# Mutating a minibinder against a clostridial SpaA-like domain

The target is a SpaA-like prealbumin fold domain-containing protein from Clostridium.

Target sequence: MNDTFSEVDSQSTDNANGEIIVTSVLGSGENELLQGVKINLYKINGLSPVLIESKITDEEGKVIFGGIENGCYRIIEIIDKRYFEKPKYTKWNEITIDDANKKQNLVVINKIKKLAAQNEHRI

Starting minibinder: MSERKKIALKYLKPFLAMNAVNPKFTLKEFRKNVSGEEDAEEIFSSFSSAEDLMEYLLKIILEDEQ

Predicted starting complex, target first:
């Protein structure tokens, strides 16, 4: 009699199996993928956001944040304001990970400032 | 896509990568990072700052837009 083992369901990974994929593009109408852009992931707890992770976009303009717990998150792209307008997020830059929404995608659109390209008078 | 735009986009990548590490990089640092590209020295010799170079490259990218 060697089968007295009781099986216990393994469920510990469900809380940390979320994924957030961020793609950064140049909003020139051609949607060129932007490598080398910093993406910060913050977790929101209703008070102050907490920085979870910071990554830089790869050759496909992507950052993948894996192993994400259920919760509410904020994505902030860091790009040089000398050359680019404020980033536009294709939906709000706040993302919910829950049992129904374990995998989330966000596209960030970056426009080149006309003043940076033309070196014209600035006010 | 024009050849000028392809070249401009080629150098936008190392610009953004350097900017992610140090947003105040210099033209000298940029040229070192891209040294070994055959068109880099010819293009960059006419600029005195990283900002002026990047504004030129961004102008080229914008010229191909509507």
């Amino acid at each position: 009699m060697n089968d007295t083992f009781s099986e216990v369901d393994s469920q510990s990974t469900d809380n940390a199996n979320g994924e957030i994929i961020v793609t950064s593009v140049l909003g020139s109408g051609e949607n060129e993928l932007l490598q080398g852009v910093k993406i910060n992931l913050y977790k929101i707890n209703g008070l102050s956001p907490v920085l979870i992770e910071s990554k830089i976009t790869d050759e496909e303009g992507k950052v993948i944040f894996g192993g994400i717990e259920n919760g509410c998150y904020r994505i902030i792209e860091i790009i040089d304001k000398r050359y680019f307008e404020k980033p536009k997020y294709t939906k709000w830059n706040e993302i919910t990970i829950d049992d129904a929404n374990k995998k989330q995608n966000l596209v960030v659109i970056n426009k080149i400032k006309k003043l940076a390209a033309q070196n014209e008078h600035r006010i | 896509m024009s050849e000028r735009k392809k070249i401009a986009l080629k150098y936008l990548k190392p610009f953004l990568a350097m900017n992610a590490v140090n947003p105040k990089f210099t033209l000298k640092e940029f040229r070192k990072n891209v040294s070994g590209e055959e068109d880099a020295e010819e293009i960059f010799s006419s600029f005195s700052s990283a900002e002026d170079l990047m504004e030129y490259l961004l102008k080229i990218i914008l010229e191909d837009e509507q």

All structures here are computed rather than measured, so every effect on binding is a prediction.

## 1. Positions 12, 51 and 59

The first mutant changes L to V at position 12, E to I at 51 and K to I at 59. Binder L12 grazes target L34, while in helix 4, E51 forms a salt bridge with target R82 and K59 rests against target A117. The mutant scores below the starting design, which remains the working design. No reliable pose emerges; losing the charge opposite R82 is one plausible cause.

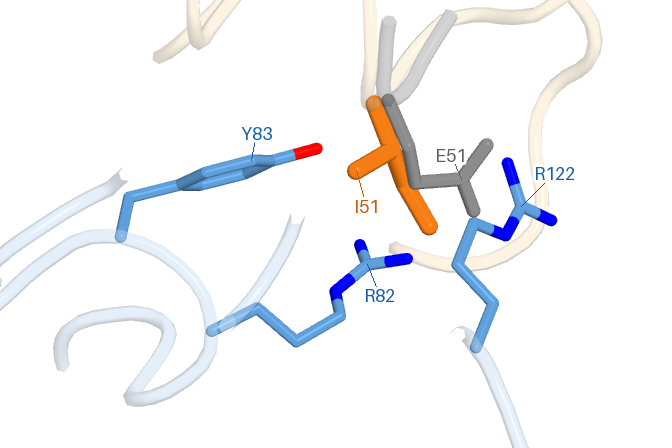
E to I at position 51 near target R82, Y83 and R122, with the old side chain gray, the new one orange and target residues blue. In every panel, a dashed line is a polar contact in that particular model; a bond that most other predictions lack is treated as absent in the text.

## 2. Positions 12 and 65

Here L becomes Q at position 12, beside target L34, and E becomes S at 65, a loop residue lying against target S28. The pair is predicted to impair binding and is dropped. Placement is uncertain, but polar glutamine may suit a leucine neighbour poorly.

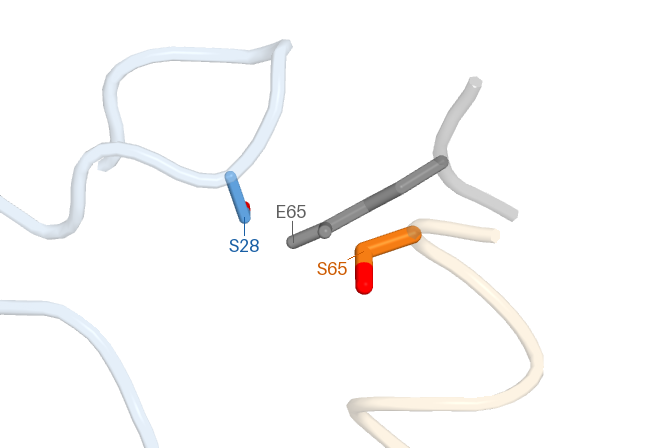
E to S at position 65, with target S28.

## 3. Positions 16, 55 and 59

The mutations are L to R at position 16, E to V at 55 and K to M at 59. Binder L16, in helix 1, nestles against target L34, G36 and F84; E55 skims target Y83 and several residues from A116 onward; K59 meets target A117. This mutant scores below the working design and has no dependable pose. Arginine would bring charge into a nonpolar patch, a likely liability.

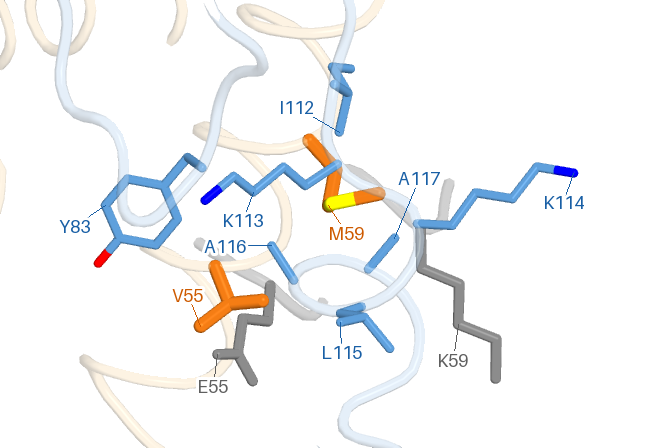
E to V at position 55 and K to M at 59, overlaid on the earlier pose near target Y83, A116 and A117.

## 4. Positions 15 and 16

F to Y at position 15, which brushes target Y83, accompanies L to R at 16, opposite target L34, G36 and F84. Binding is predicted to suffer, and the binder cannot be placed with confidence. Arginine, shared with the previous mutant, is the natural suspect, though neither isolates it.

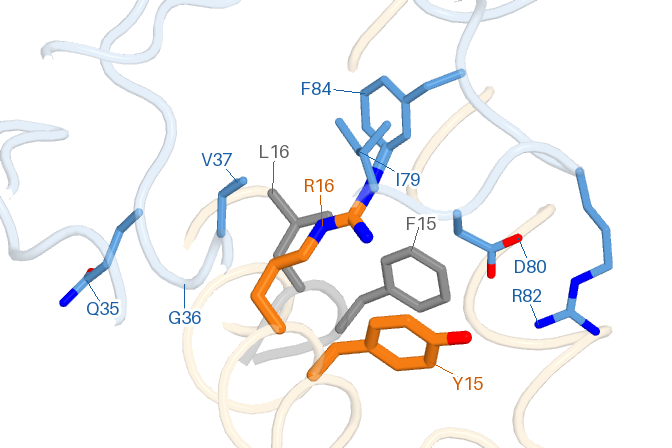
L to R at position 16 and F to Y at 15, near target G36, R82 and F84.

## 5. Positions 9, 16 and 62

This mutant takes L to I at position 9, L to G at 16 and L to V at 62. These leucines contact, respectively, target E32, the L34 and F84 patch, and I112 with A117. It scores below the working design, with its pose unresolved. Glycine and valine remove nonpolar surface, and all three replacements favor helices less than leucine, so packing and fold may both weaken.

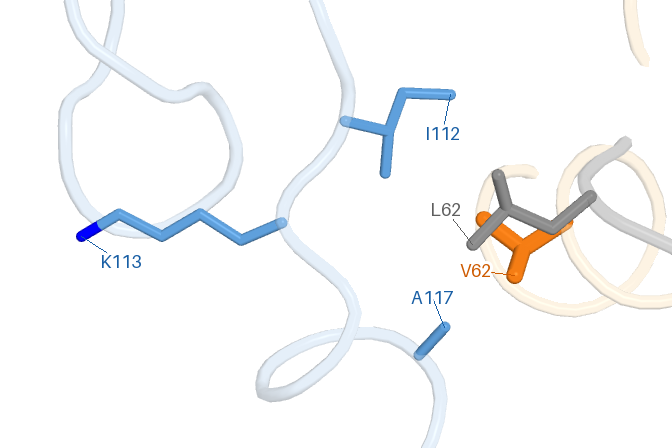
L to V at position 62, with target I112, K113 and A117.

## 6. Positions 20 and 23

A changes to S at position 20, which sits against target I56, and P to R at 23, a loop residue just reaching target R82. Predicted binding is essentially unchanged, and neither mutation is kept. S20 lightly contacts target G36, K38 and I56, R23 grazes target D80 and R82, and binder K13 settles against target Q35. These mostly glancing contacts apparently add little.

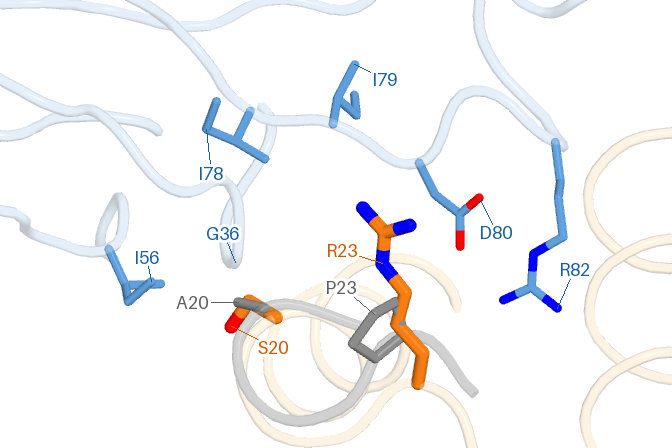
A to S at position 20 and P to R at 23, near target G36, I56, D80 and R82.

## 7. Positions 51 and 58

E to D at position 51 shortens the salt-bridge partner of target R82, while L to F at 58 enlarges a residue lying against target Y83 and I112. Together they are predicted to impair binding. No trustworthy pose results; aspartate may fall short, or the ring may crowd its neighbours.

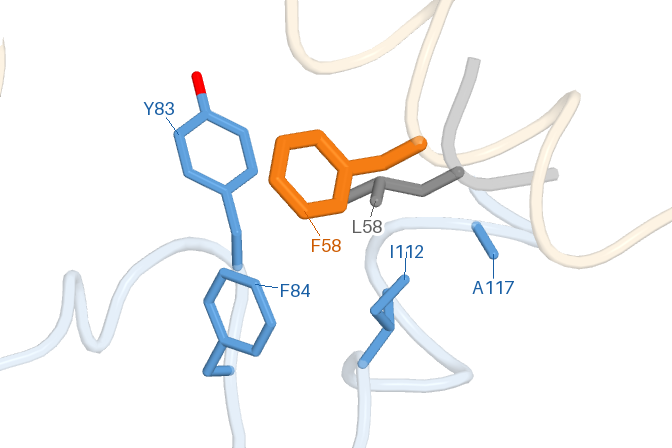
L to F at position 58, with target Y83, F84, I112 and A117.

## 8. Positions 12, 13 and 15

Helix 1 receives L to I at position 12, K to L at 13 and F to Y at 15. The original residues only skim target L34, Q35 and Y83, respectively. The mutant scores below the working design and lacks a convincing pose. Such faint contacts do not explain the loss.

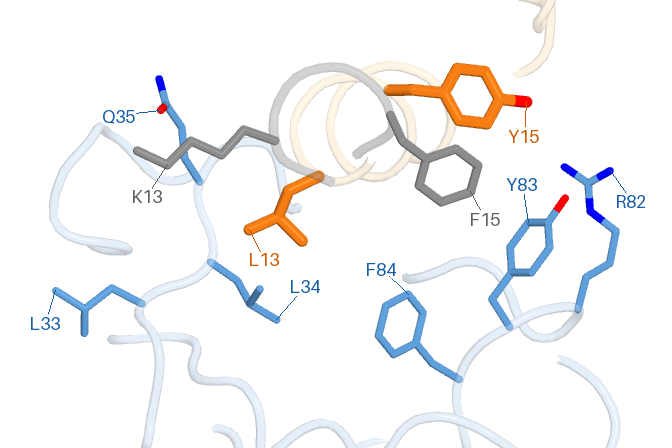
K to L at position 13 and F to Y at 15, overlaid on the earlier pose near target L34, Q35 and Y83.

## 9. Positions 17 and 44

A becomes T at position 17, which grazes target G36, and F becomes L at 44, in helix 3, with no steady target contact. The pair is predicted to improve binding greatly, and this mutant becomes the working design. T17 lightly touches target Q35 and G36, L44 makes no steady contact either, and binder E65 leaves target S28. The contacts hardly explain the gain; altered packing within the binder is possible, but neither mutation can be credited alone.

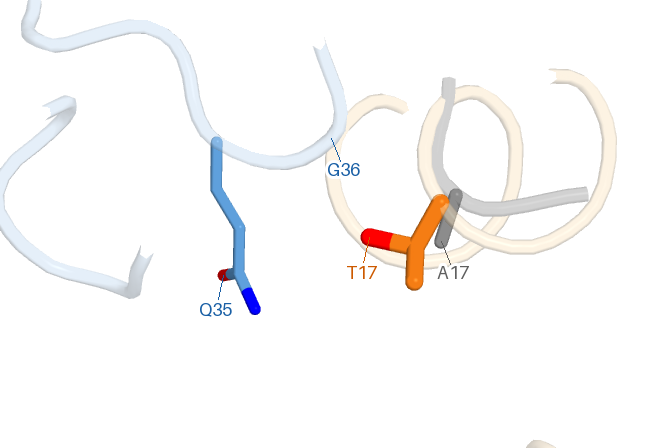
A to T at position 17, with target Q35 and G36.

## 10. Positions 16, 54 and 58

The mutations are L to P at position 16, M to F at 54 and L to K at 58. L16 covers target L34, G36 and F84; M54 meets target Y83 and F84; L58 meets target Y83 and I112. The mutant scores far below the working design, without a settled pose. Proline probably disrupts helix 1, and lysine puts charge against a nonpolar surface.

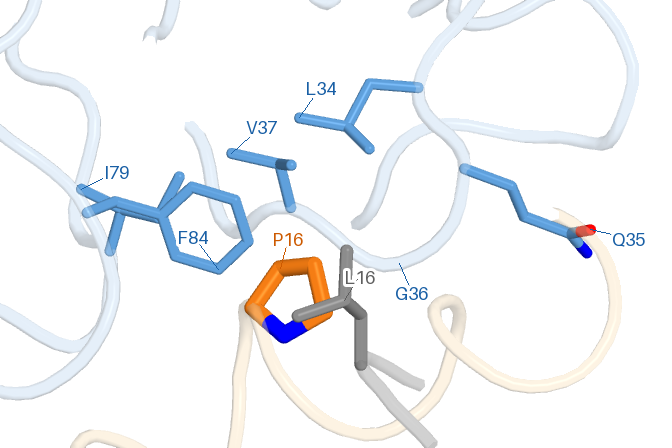
L to P at position 16, near target L34, G36 and F84.

## 11. Positions 9 and 58

L to V at position 9, against target E32, is paired with L to F at 58, against target Y83 and I112. A large loss of binding is predicted, and the pose is indeterminate. Both mutants carrying F58 decline, suggesting that this site needs leucine's shape, although valine may also contribute.

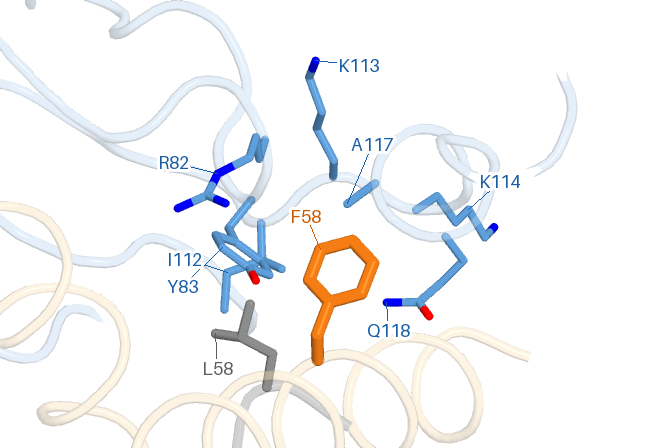
L to F at position 58, near target Y83, I112 and A117.

## 12. Positions 20 and 58

Next come A to L at position 20, facing target I56, and L to S at 58, facing target Y83 and I112. These are predicted to impair binding severely. Without a reliable pose the cause is conjectural: leucine may overfill one site while serine leaves the other underpacked.

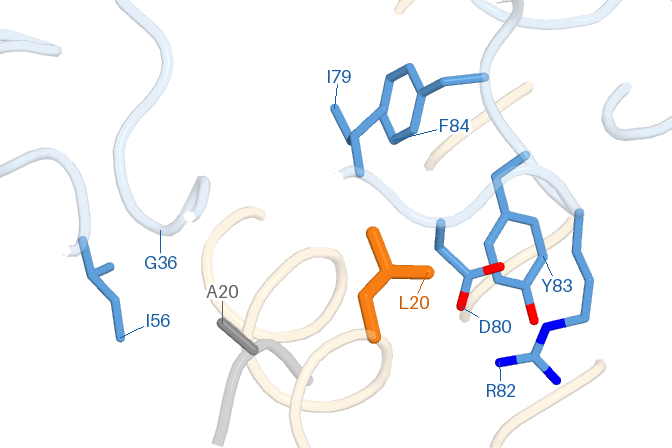
A to L at position 20, overlaid on the earlier pose near target G36 and I56.

## 13. Positions 13 and 20

K changes to V at position 13, now resting on target Q35, and A to Y at 20, beside target I56. The result scores far below the working design and cannot be positioned reliably. Tyrosine, like leucine, may be too bulky here, though losing the lysine contact could also matter.

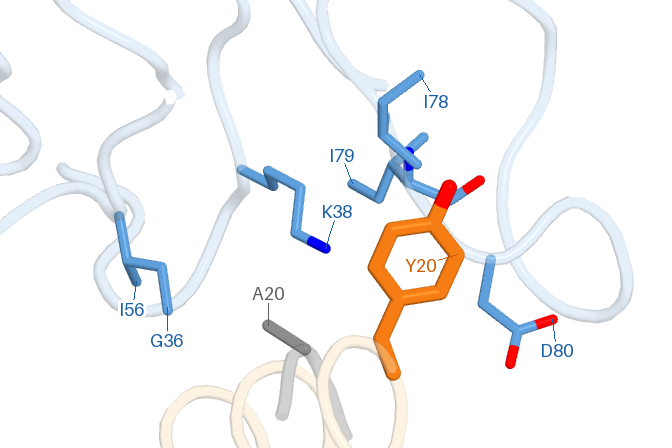
A to Y at position 20, overlaid on the earlier pose near target G36, K38 and I56.

## 14. Positions 4, 19 and 20

This mutant combines R to K at position 4, N to W at 19 and A to S at 20. R4 has no steady target contact, N19 hydrogen-bonds to target D80, and A20 contacts target I56. It scores far above the working design and replaces it.

W19 keeps a hydrogen bond to target D80 and lies across I78, I79 and D80, as suits a large ring bearing an NH donor. S20 hydrogen-bonds to the backbone of target G36 and K38, adds a bond to K38 through its own backbone, and fits against K38 and I56. K4 makes no steady contact. Serine brought no gain alongside R23, so it may depend on W19 or the earlier retained mutations; the individual shares are unknown.

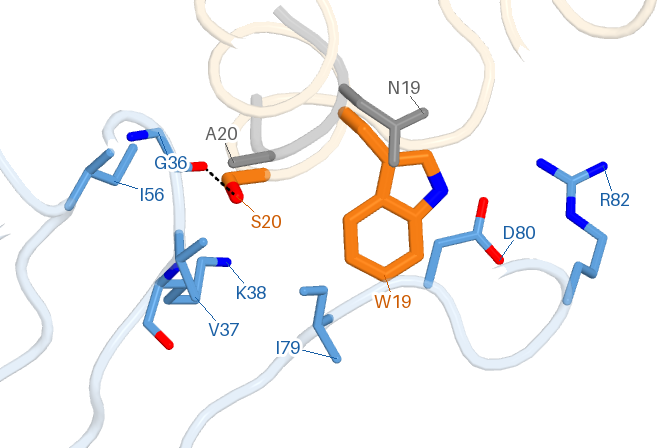
A to S at position 20 and N to W at 19, near target G36, K38, I56, I79 and D80.

## 15. Positions 5, 16 and 59

K becomes H at position 5, L becomes S at 16, and K becomes V at 59. The lysines now only graze target S28 and A117, whereas L16 still covers target L34, G36 and F84. The combination is predicted to impair binding sharply, leaving no credible pose. Small, polar serine probably cannot replace leucine's nonpolar contact.

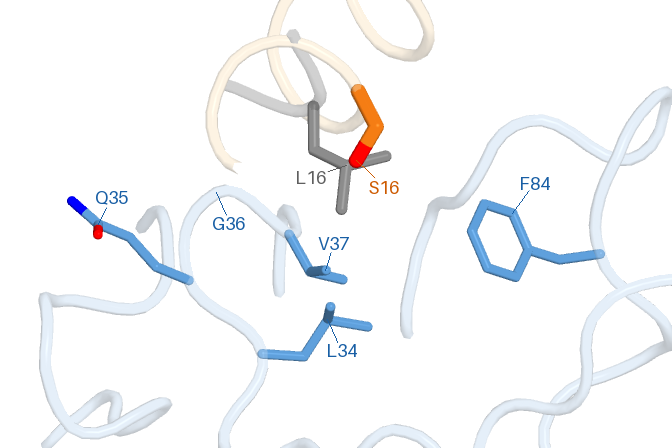
L to S at position 16, overlaid on the earlier pose near target L34, G36 and F84.

## 16. Positions 21 and 63

V to E at position 21, just touching target I56, comes with E to I at 63, a loop residue without steady target contact. The mutant scores far below the working design, and its pose is uncertain. Charge near I56 may be unfavorable, but the contacts explain little.

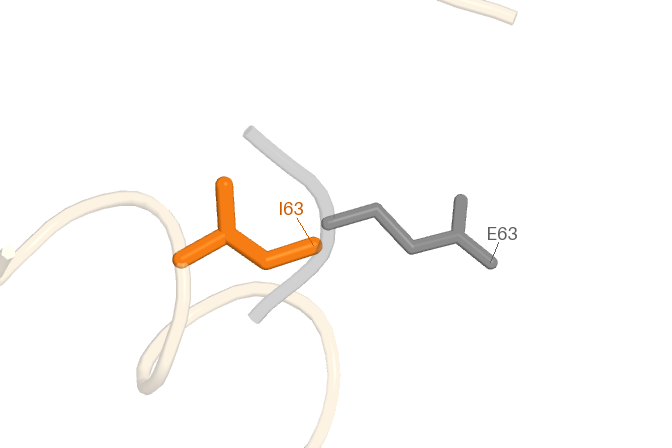
E to I at position 63, overlaid on the earlier pose, with no target residue close enough to draw.

## What the target wants

Mutant 14 is the best design, carrying K4, T17, W19, S20 and L44. It scores far above the start, with a confidently predicted interface.

Final sequence: MSEKKKIALKYLKPFLTMWSVNPKFTLKEFRKNVSGEEDAEEILSSFSSAEDLMEYLLKIILEDEQ

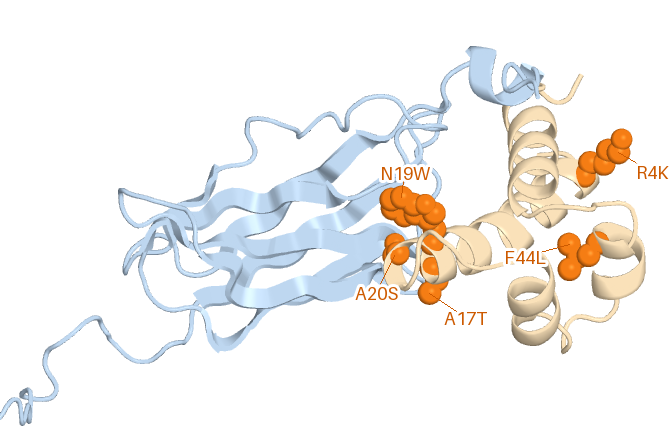
The final complex, with the target pale blue, the binder pale orange and side chains differing from the start as orange spheres.

In helix 1, the predictions favor leucine at 16 against target L34, G36 and F84, tryptophan at 19 over target I78 to D80, and a small hydrogen-bonding serine at 20 beside target G36 and K38. Binder T17 adds a backbone-to-backbone hydrogen bond with target G36, while L9 and K13 contact target E32 and Q35.

In helix 4, they favor nonpolar M54, L58, I61 and L62 across target Y83 and I112, with binder E51 pairing with target R82 and E55 against target N119.

They disfavor charge, small residues or proline at 16, bulk at 20, and aromatic or polar replacements at 58. Because every mutant combines mutations, these preferences remain inferences about each position.